Substitutions in a nanobody directed at a PqqD family protein

The starting design is a 121-residue nanobody modelled against a PqqD family protein from Oscillospiraceae, whose sequence here may cover only one domain. All structures and outcomes are computed, and none is measured.

Target: MKIKDGFLVKKIVDDYLVVPTGDNIVDFAVAVSLNESGAFLWEQLKSDRTKEDLVRALMAEYEAVDNATAEKDVVEFISLLKSHGFLSE

Starting nanobody: QVQLQESGGGLVQAGGSLRLSCTYSGQTYSIQAMGWFRQAPGKERETVATIRWNSGRTQYADAVKGRFTISRDNAKDTVYLEMNSLKPEDTAVYYCASRTGFINGGPYDNWGQGTQVTVSS

Computed backbone of the complex, before any changes:
Amino acid sequence: MKIKDGFLVKKIVDDYLVVPTGDNIVDFAVAVSLNESGAFLWEQLKSDRTKEDLVRALMAEYEAVDNATAEKDVVEFISLLKSHGFLSE
Amino acid sequence: QVQLQESGGGLVQAGGSLRLSCTYSGQTYSIQAMGWFRQAPGKERETVATIRWNSGRTQYADAVKGRFTISRDNAKDTVYLEMNSLKPEDTAVYYCASRTGFINGGPYDNWGQGTQVTVSS
Repeated sequence: MKIKDGFLVKKIVDDYLVVPTGDNIVDFAVAVSLNESGAFLWEQLKSDRTKEDLVRALMAEYEAVDNATAEKDVVEFISLLKSHGFLSE
Repeated sequence: QVQLQESGGGLVQAGGSLRLSCTYSGQTYSIQAMGWFRQAPGKERETVATIRWNSGRTQYADAVKGRFTISRDNAKDTVYLEMNSLKPEDTAVYYCASRTGFINGGPYDNWGQGTQVTVSS
């Protein structure tokens, strides 16, 4: 799974704003912002990644996280990205 | 999940001071904000003070502005509420809560058990 082309992430004070570009401007009228760890996972997804890759990356970046908890959080994030139409096939 | 535990509540005279503590643990990478909320008997729960996790930006209810201070000590994994110039109307159960998730927004979804603050006249 991978983020679609036509999105940028800009850090604005407290948040990481997802900014549509090109053809996506018309389809994504509502702004979405990520926290710092959400932006970290987004960066991983600029390349093709599996769920397991994302769990591994999250646990390597952040301390004291068990695998089951990280997996649940990653699955939820993937579901939200799909529902917003951010993921490519 | 983020686990929260409040402490520091008690009985204090009007004009007095008190510091509440909220110790947090668990999936702290998911925290977007934390805050203090209060509920007096027969009233709805209300926001007292909040702190944004990344910037440290704070917000306060008008009724406590200038009297209460929210702060964070990362070394102790603790968020504080310093309450000064306390009034009888500040009497309530005070709750610590966190808002979590990778996409910002949504409700405060993790709550402590609460600590009673009673301000006598």

Numbering is sequential along each chain, not by an antibody scheme. The nanobody's CDR1 lies against the target's helices, CDR2 meets its acidic D14 and D15, and CDR3 runs along its V32 to N35 stretch and reaches into the helical face. Each variant is built on and compared with the template, the best design so far, which changes only where stated. All substitutions are in the binder.

(1) N to R at position 54 accompanies I to Q at position 103. N54 grazes target D14, N35 and E36, while I103 packs on target V32 and L80. In a word, predicted binding is worse. No reliable pose emerges. Glutamine may suit that hydrophobic patch poorly, but the arginine could also be responsible.

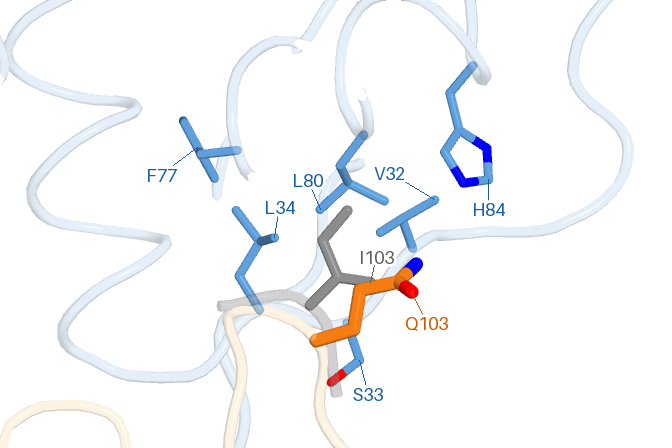
I to Q at position 103 near target V32 and L80, with the old side chain gray, the new one orange and target residues blue. The close-ups each come from a single predicted structure, whose polar contacts are dashed; the discussion ignores those that don't recur across predictions.

(2) Y to H at position 29 accompanies N to R at position 54. Y29 packs on target L58, Y62, V65 and D73 and hydrogen-bonds to D73, its backbone bonding to target N35 and S37; N54 makes only glancing contact. The variant is classed as strongly affinity-reducing in prediction. Its placement is uncertain. Histidine may be too short to replace tyrosine, though its effect is not isolated.

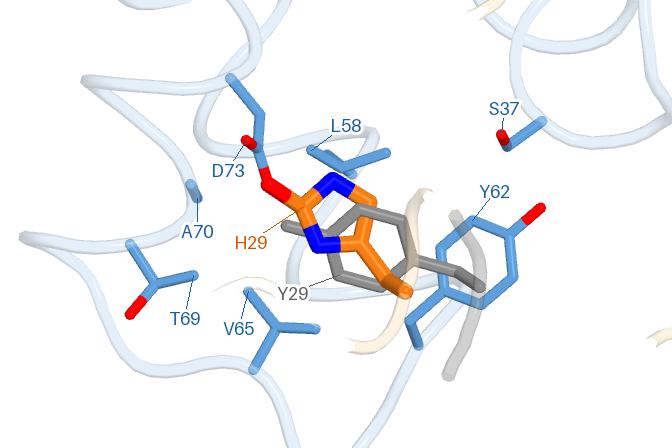
Y to H at position 29, with target L58, Y62 and D73.

(3) R to K at position 52 accompanies N to P at position 54. R52 packs on target D14 and forms a salt bridge with D15, while N54 skims the surface. Against the template, the pair likely wins on binding. K52 keeps both interactions and P54 packs on target D14. Binder S55 trades packing on D14 for a backbone hydrogen bond, and R57 gains target V13. Proline may steady the loop, although the credit cannot be divided. Both substitutions enter the template.

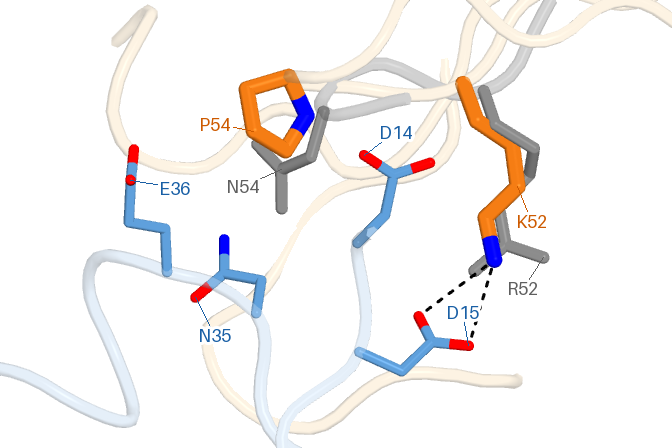
R to K at position 52 and N to P at position 54, with target D14 and D15.

(4) Q to K at position 27 accompanies G to N at position 101. Q27 rests on target T69, and the G101 backbone bonds to target N35. The variant is predicted to underperform the template by a wide margin. K27 gains a salt bridge with target D73 and N101 keeps the backbone bond, but binder Y29 loses its backbone bonds and F102 loses target L58. Either substitution may displace these neighbours.

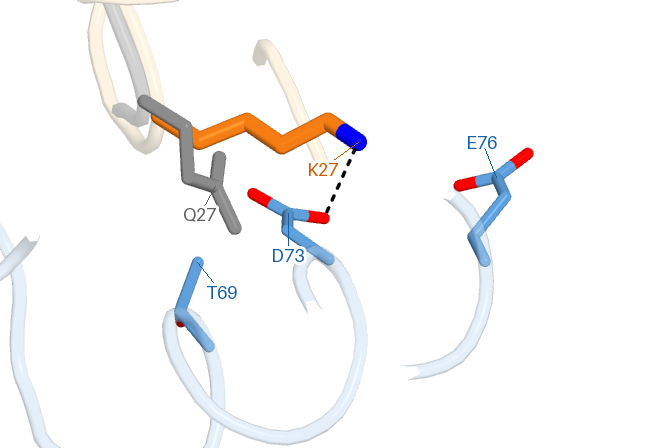
Q to K at position 27, with target T69, D73 and E76.

(5) Y to Q at position 29 accompanies F to T at position 102. Y29 lies against the target's helices. F102 packs on target S37, G38, L41, L58, D73 and F77 and pairs backbones with N35. On the target, this is a probable severe impairment. No dependable pose is found, plausibly because two extensively packed rings disappear together.

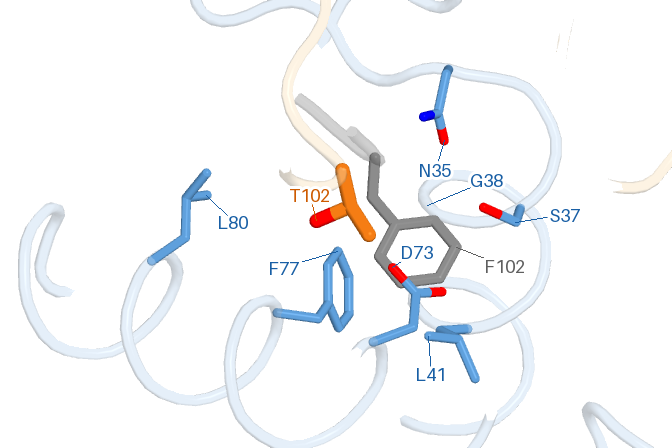
F to T at position 102, with target S37, L41 and F77.

(6) P to G at position 54 accompanies F to L at position 102. P54 rests on target D14, and F102 sits among the helices. In short, predicted binding is far worse. G54 hardly reaches D14, and L102 retains the backbone pairing but packs only on target S37, L41 and F77. Binder I103 also loses target V32. A looser CDR2, a poorer CDR3 fit or both could be responsible.

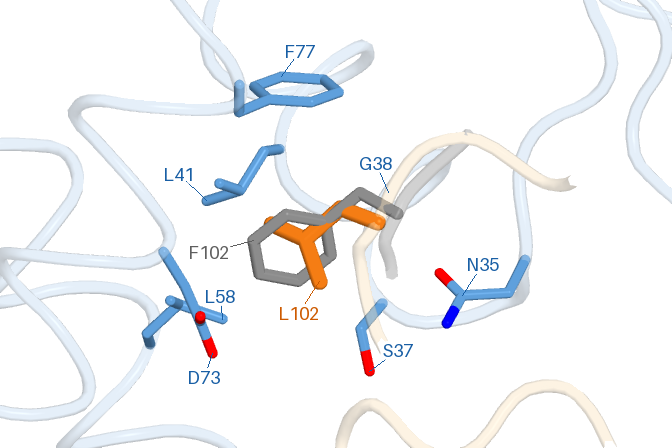
F to L at position 102, with target S37, G38, L41 and F77.

(7) Y to F at position 29 removes only the hydroxyl from the residue that hydrogen-bonds to target D73. The computed classification is strongly affinity-reducing. The complex has no trustworthy pose. This suggests that ring packing is insufficient here and that the side chain must also donate a hydrogen bond.

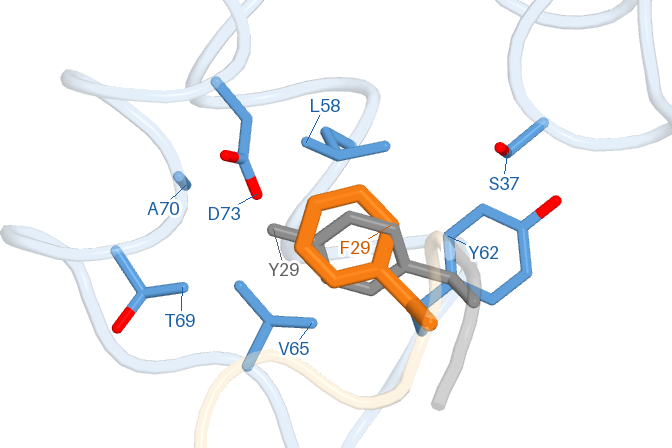
Y to F at position 29, with target Y62 and D73.

(8) F to Q at position 102 replaces the ring lying between target G38, L41 and F77. Against the template, it likely ties on binding and is not retained. Q102 keeps the backbone pairing, packs on target S37, G38, D73 and F77, and hydrogen-bonds to S37. Binder Y29 loses its backbone bonds, while Q27 gains bonds to the backbone of target A64 and D66. New polar contacts may offset the losses.

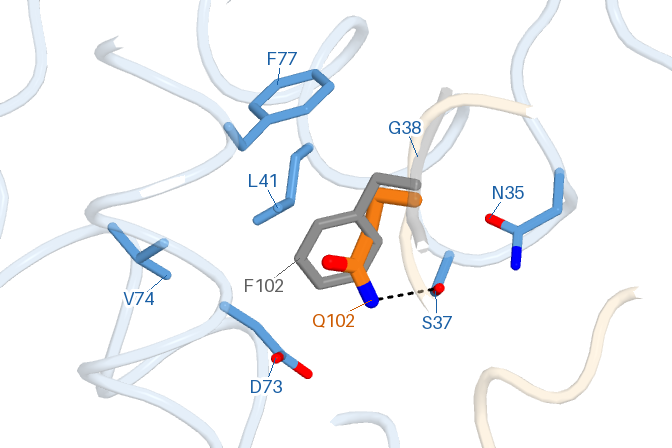
F to Q at position 102, with target S37, G38, D73 and F77.

(9) Q to N at position 27 accompanies N to M at position 104. Q27 touches target T69. N104 packs along target S33 to N35 and hydrogen-bonds to D15, S33 and the L34 backbone. The variant is predicted to outperform the template. N27 still touches T69, while M104 gives up the side-chain bonds, keeps the backbone pairing with S33 and extends the packing to D15. Broader packing may outweigh the lost bonds, but neither substitution is tested alone. Both are carried forward.

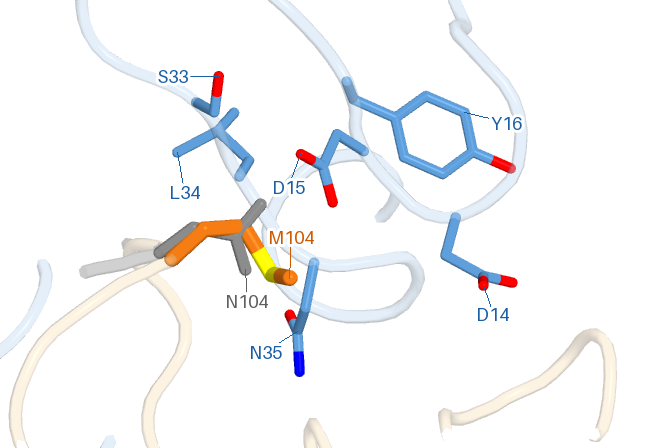
N to M at position 104, with target D15, S33, L34 and N35.

(10) Y to V at position 29 accompanies R to V at position 57. Y29 now packs on target S37, L58, Y62, A64 and D73, and R57 on target V13. The probable effect on binding is a large impairment. V29 packs only on target V65 and loses the D73 bond, while V57 scarcely meets V13. Valine's short reach at position 29 is a plausible cause, though both sites lose contact.

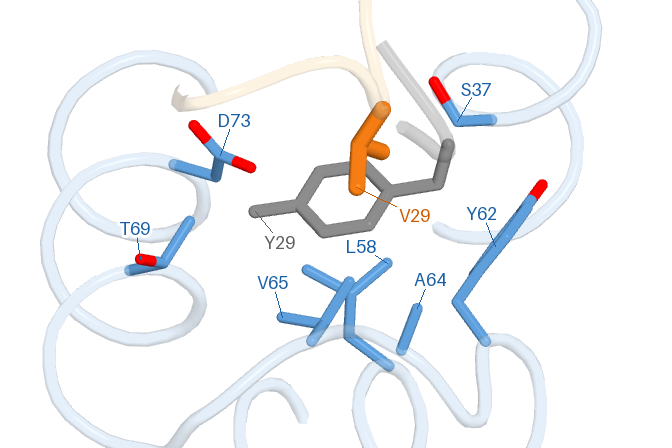
Y to V at position 29, with target Y62, V65 and D73.

(11) Y to W at position 29 exchanges the ring that spans target L58, Y62 and D73. In a word, the prediction is neutral, and tyrosine stays. W29 preserves the backbone bonds and the D73 bond and adds target T69 and A70, although binder K52 loses target D14 and D15. The indole NH probably stands in for the hydroxyl, which phenylalanine cannot do.

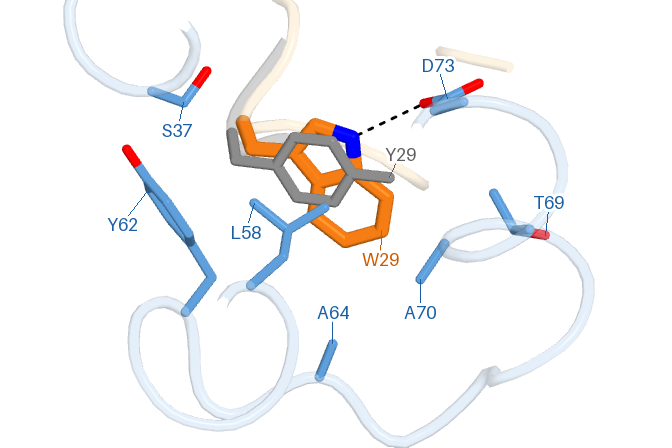
Y to W at position 29, with target Y62, T69, A70 and D73.

(12) G to S at position 101 adds a small side chain where the backbone bonds to target N35. It is classed as sharply reducing predicted affinity. The bond survives, so the contacts do not explain the result. The loop may need a backbone conformation that favors glycine.

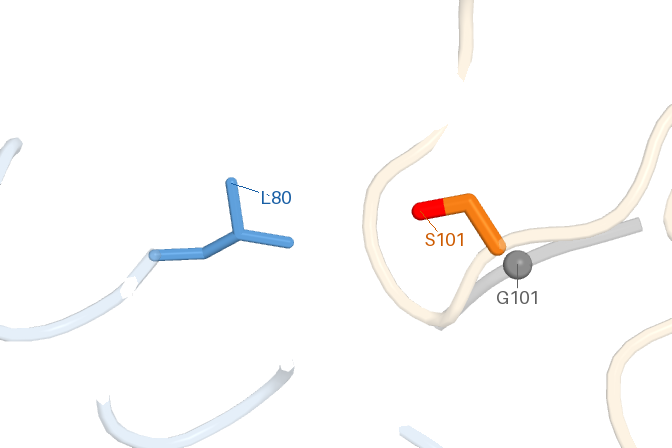
G to S at position 101, with target L80.

(13) Y to I at position 29 puts a branched aliphatic residue in place of the ring bonded to target D73. Against the template, it likely loses heavily on binding. No convincing pose results. Isoleucine lacks both reach and a side-chain donor, so hydrophobicity alone appears inadequate.

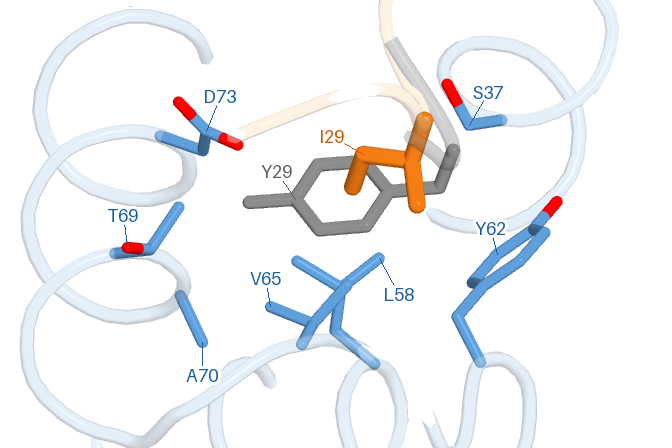
Y to I at position 29, with target L58, Y62 and D73.

(14) G to Q at position 101 places a long polar side chain at the backbone contact with target N35. The variant is expected to fall far below the template. Its pose is unresolved. Together with the serine and asparagine variants, this suggests that the position tolerates side chains poorly.

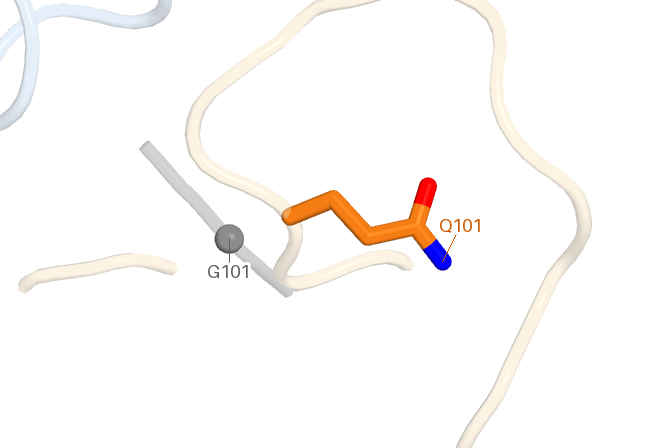
G to Q at position 101, with no target residue close enough to draw.

(15) M to A at position 104 shortens the side chain lying across target D15, S33, L34 and N35. On the target, it is a probable major impairment. A104 keeps the backbone pairing but packs only on S33, implying that side-chain coverage matters here.

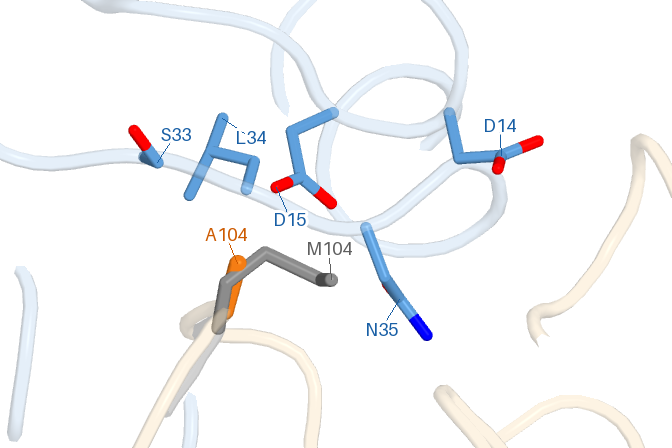
M to A at position 104, with target D15, S33, L34 and N35.

(16) S to K at position 30 replaces a residue that only brushes target N35 and S37. In a word, predicted binding is better. K30 packs on target D73 and forms salt bridges with D73 and E76, although binder F102 loses target L58. The long, positive side chain probably exploits an acidic patch beyond serine's reach. It joins the template.

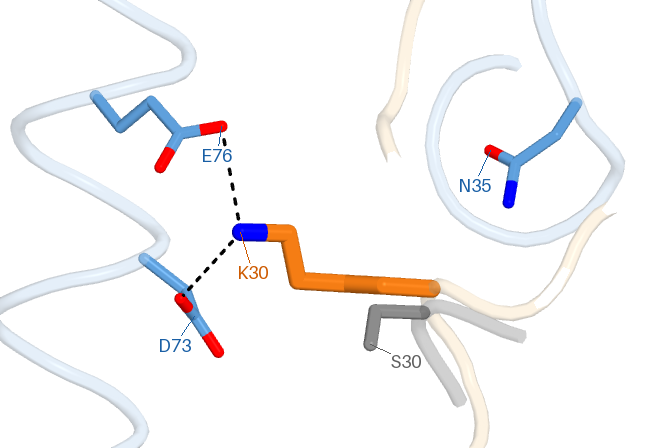
S to K at position 30, with target D73 and E76.

(17) K to R at position 52 accompanies R to S at position 57. K52 packs on target D14, while R57 packs on target V13 and forms a salt bridge with D14. The computed classification is roughly affinity-neutral, and the template stands. R52 bridges to both D14 and D15, whereas S57 has no persistent contact. One arginine may compensate for the other.

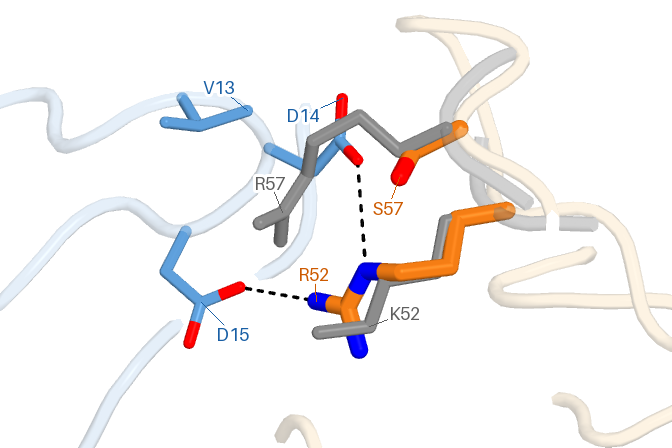
K to R at position 52 and R to S at position 57, with target V13, D14 and D15.

The best design is variant 16, carrying N27, K30, K52, P54 and M104. It has a confidently modelled interface and is predicted to bind far better than the starting design.

Final nanobody: QVQLQESGGGLVQAGGSLRLSCTYSGNTYKIQAMGWFRQAPGKERETVATIKWPSGRTQYADAVKGRFTISRDNAKDTVYLEMNSLKPEDTAVYYCASRTGFIMGGPYDNWGQGTQVTVSS

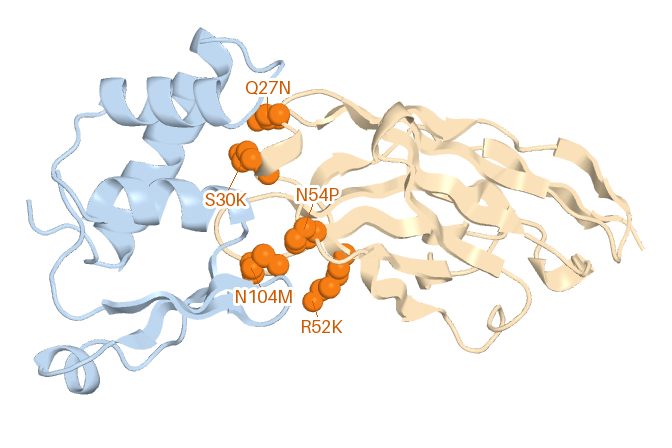
The final complex, with the target pale blue, the binder pale orange and side chains that differ from the start as orange spheres.

The predictions favor a binder that packs against this target's helices, pairs backbones with its S33 and N35, and brings positive charge to its acidic patches. Binder position 29 needs a large aromatic that can donate a hydrogen bond to target D73, either tyrosine or tryptophan. Lysine at position 30 suits target D73 and E76. In CDR3, the predictions favor glycine at 101, phenylalanine or glutamine at 102, and methionine over alanine at 104. Hydrophobic I103 covers target V32 and L80, though its role is not isolated. In CDR2, P54 and a basic residue at 52 suit the target's D14 and D15 region, with the evidence coming from paired substitutions.

The changes to avoid are a short or donor-free side chain at 29, replacement of glycine at 101 and truncation at 104. Arginine at 54 and leucine or threonine at 102 are also suspect, but each appears only alongside another substitution.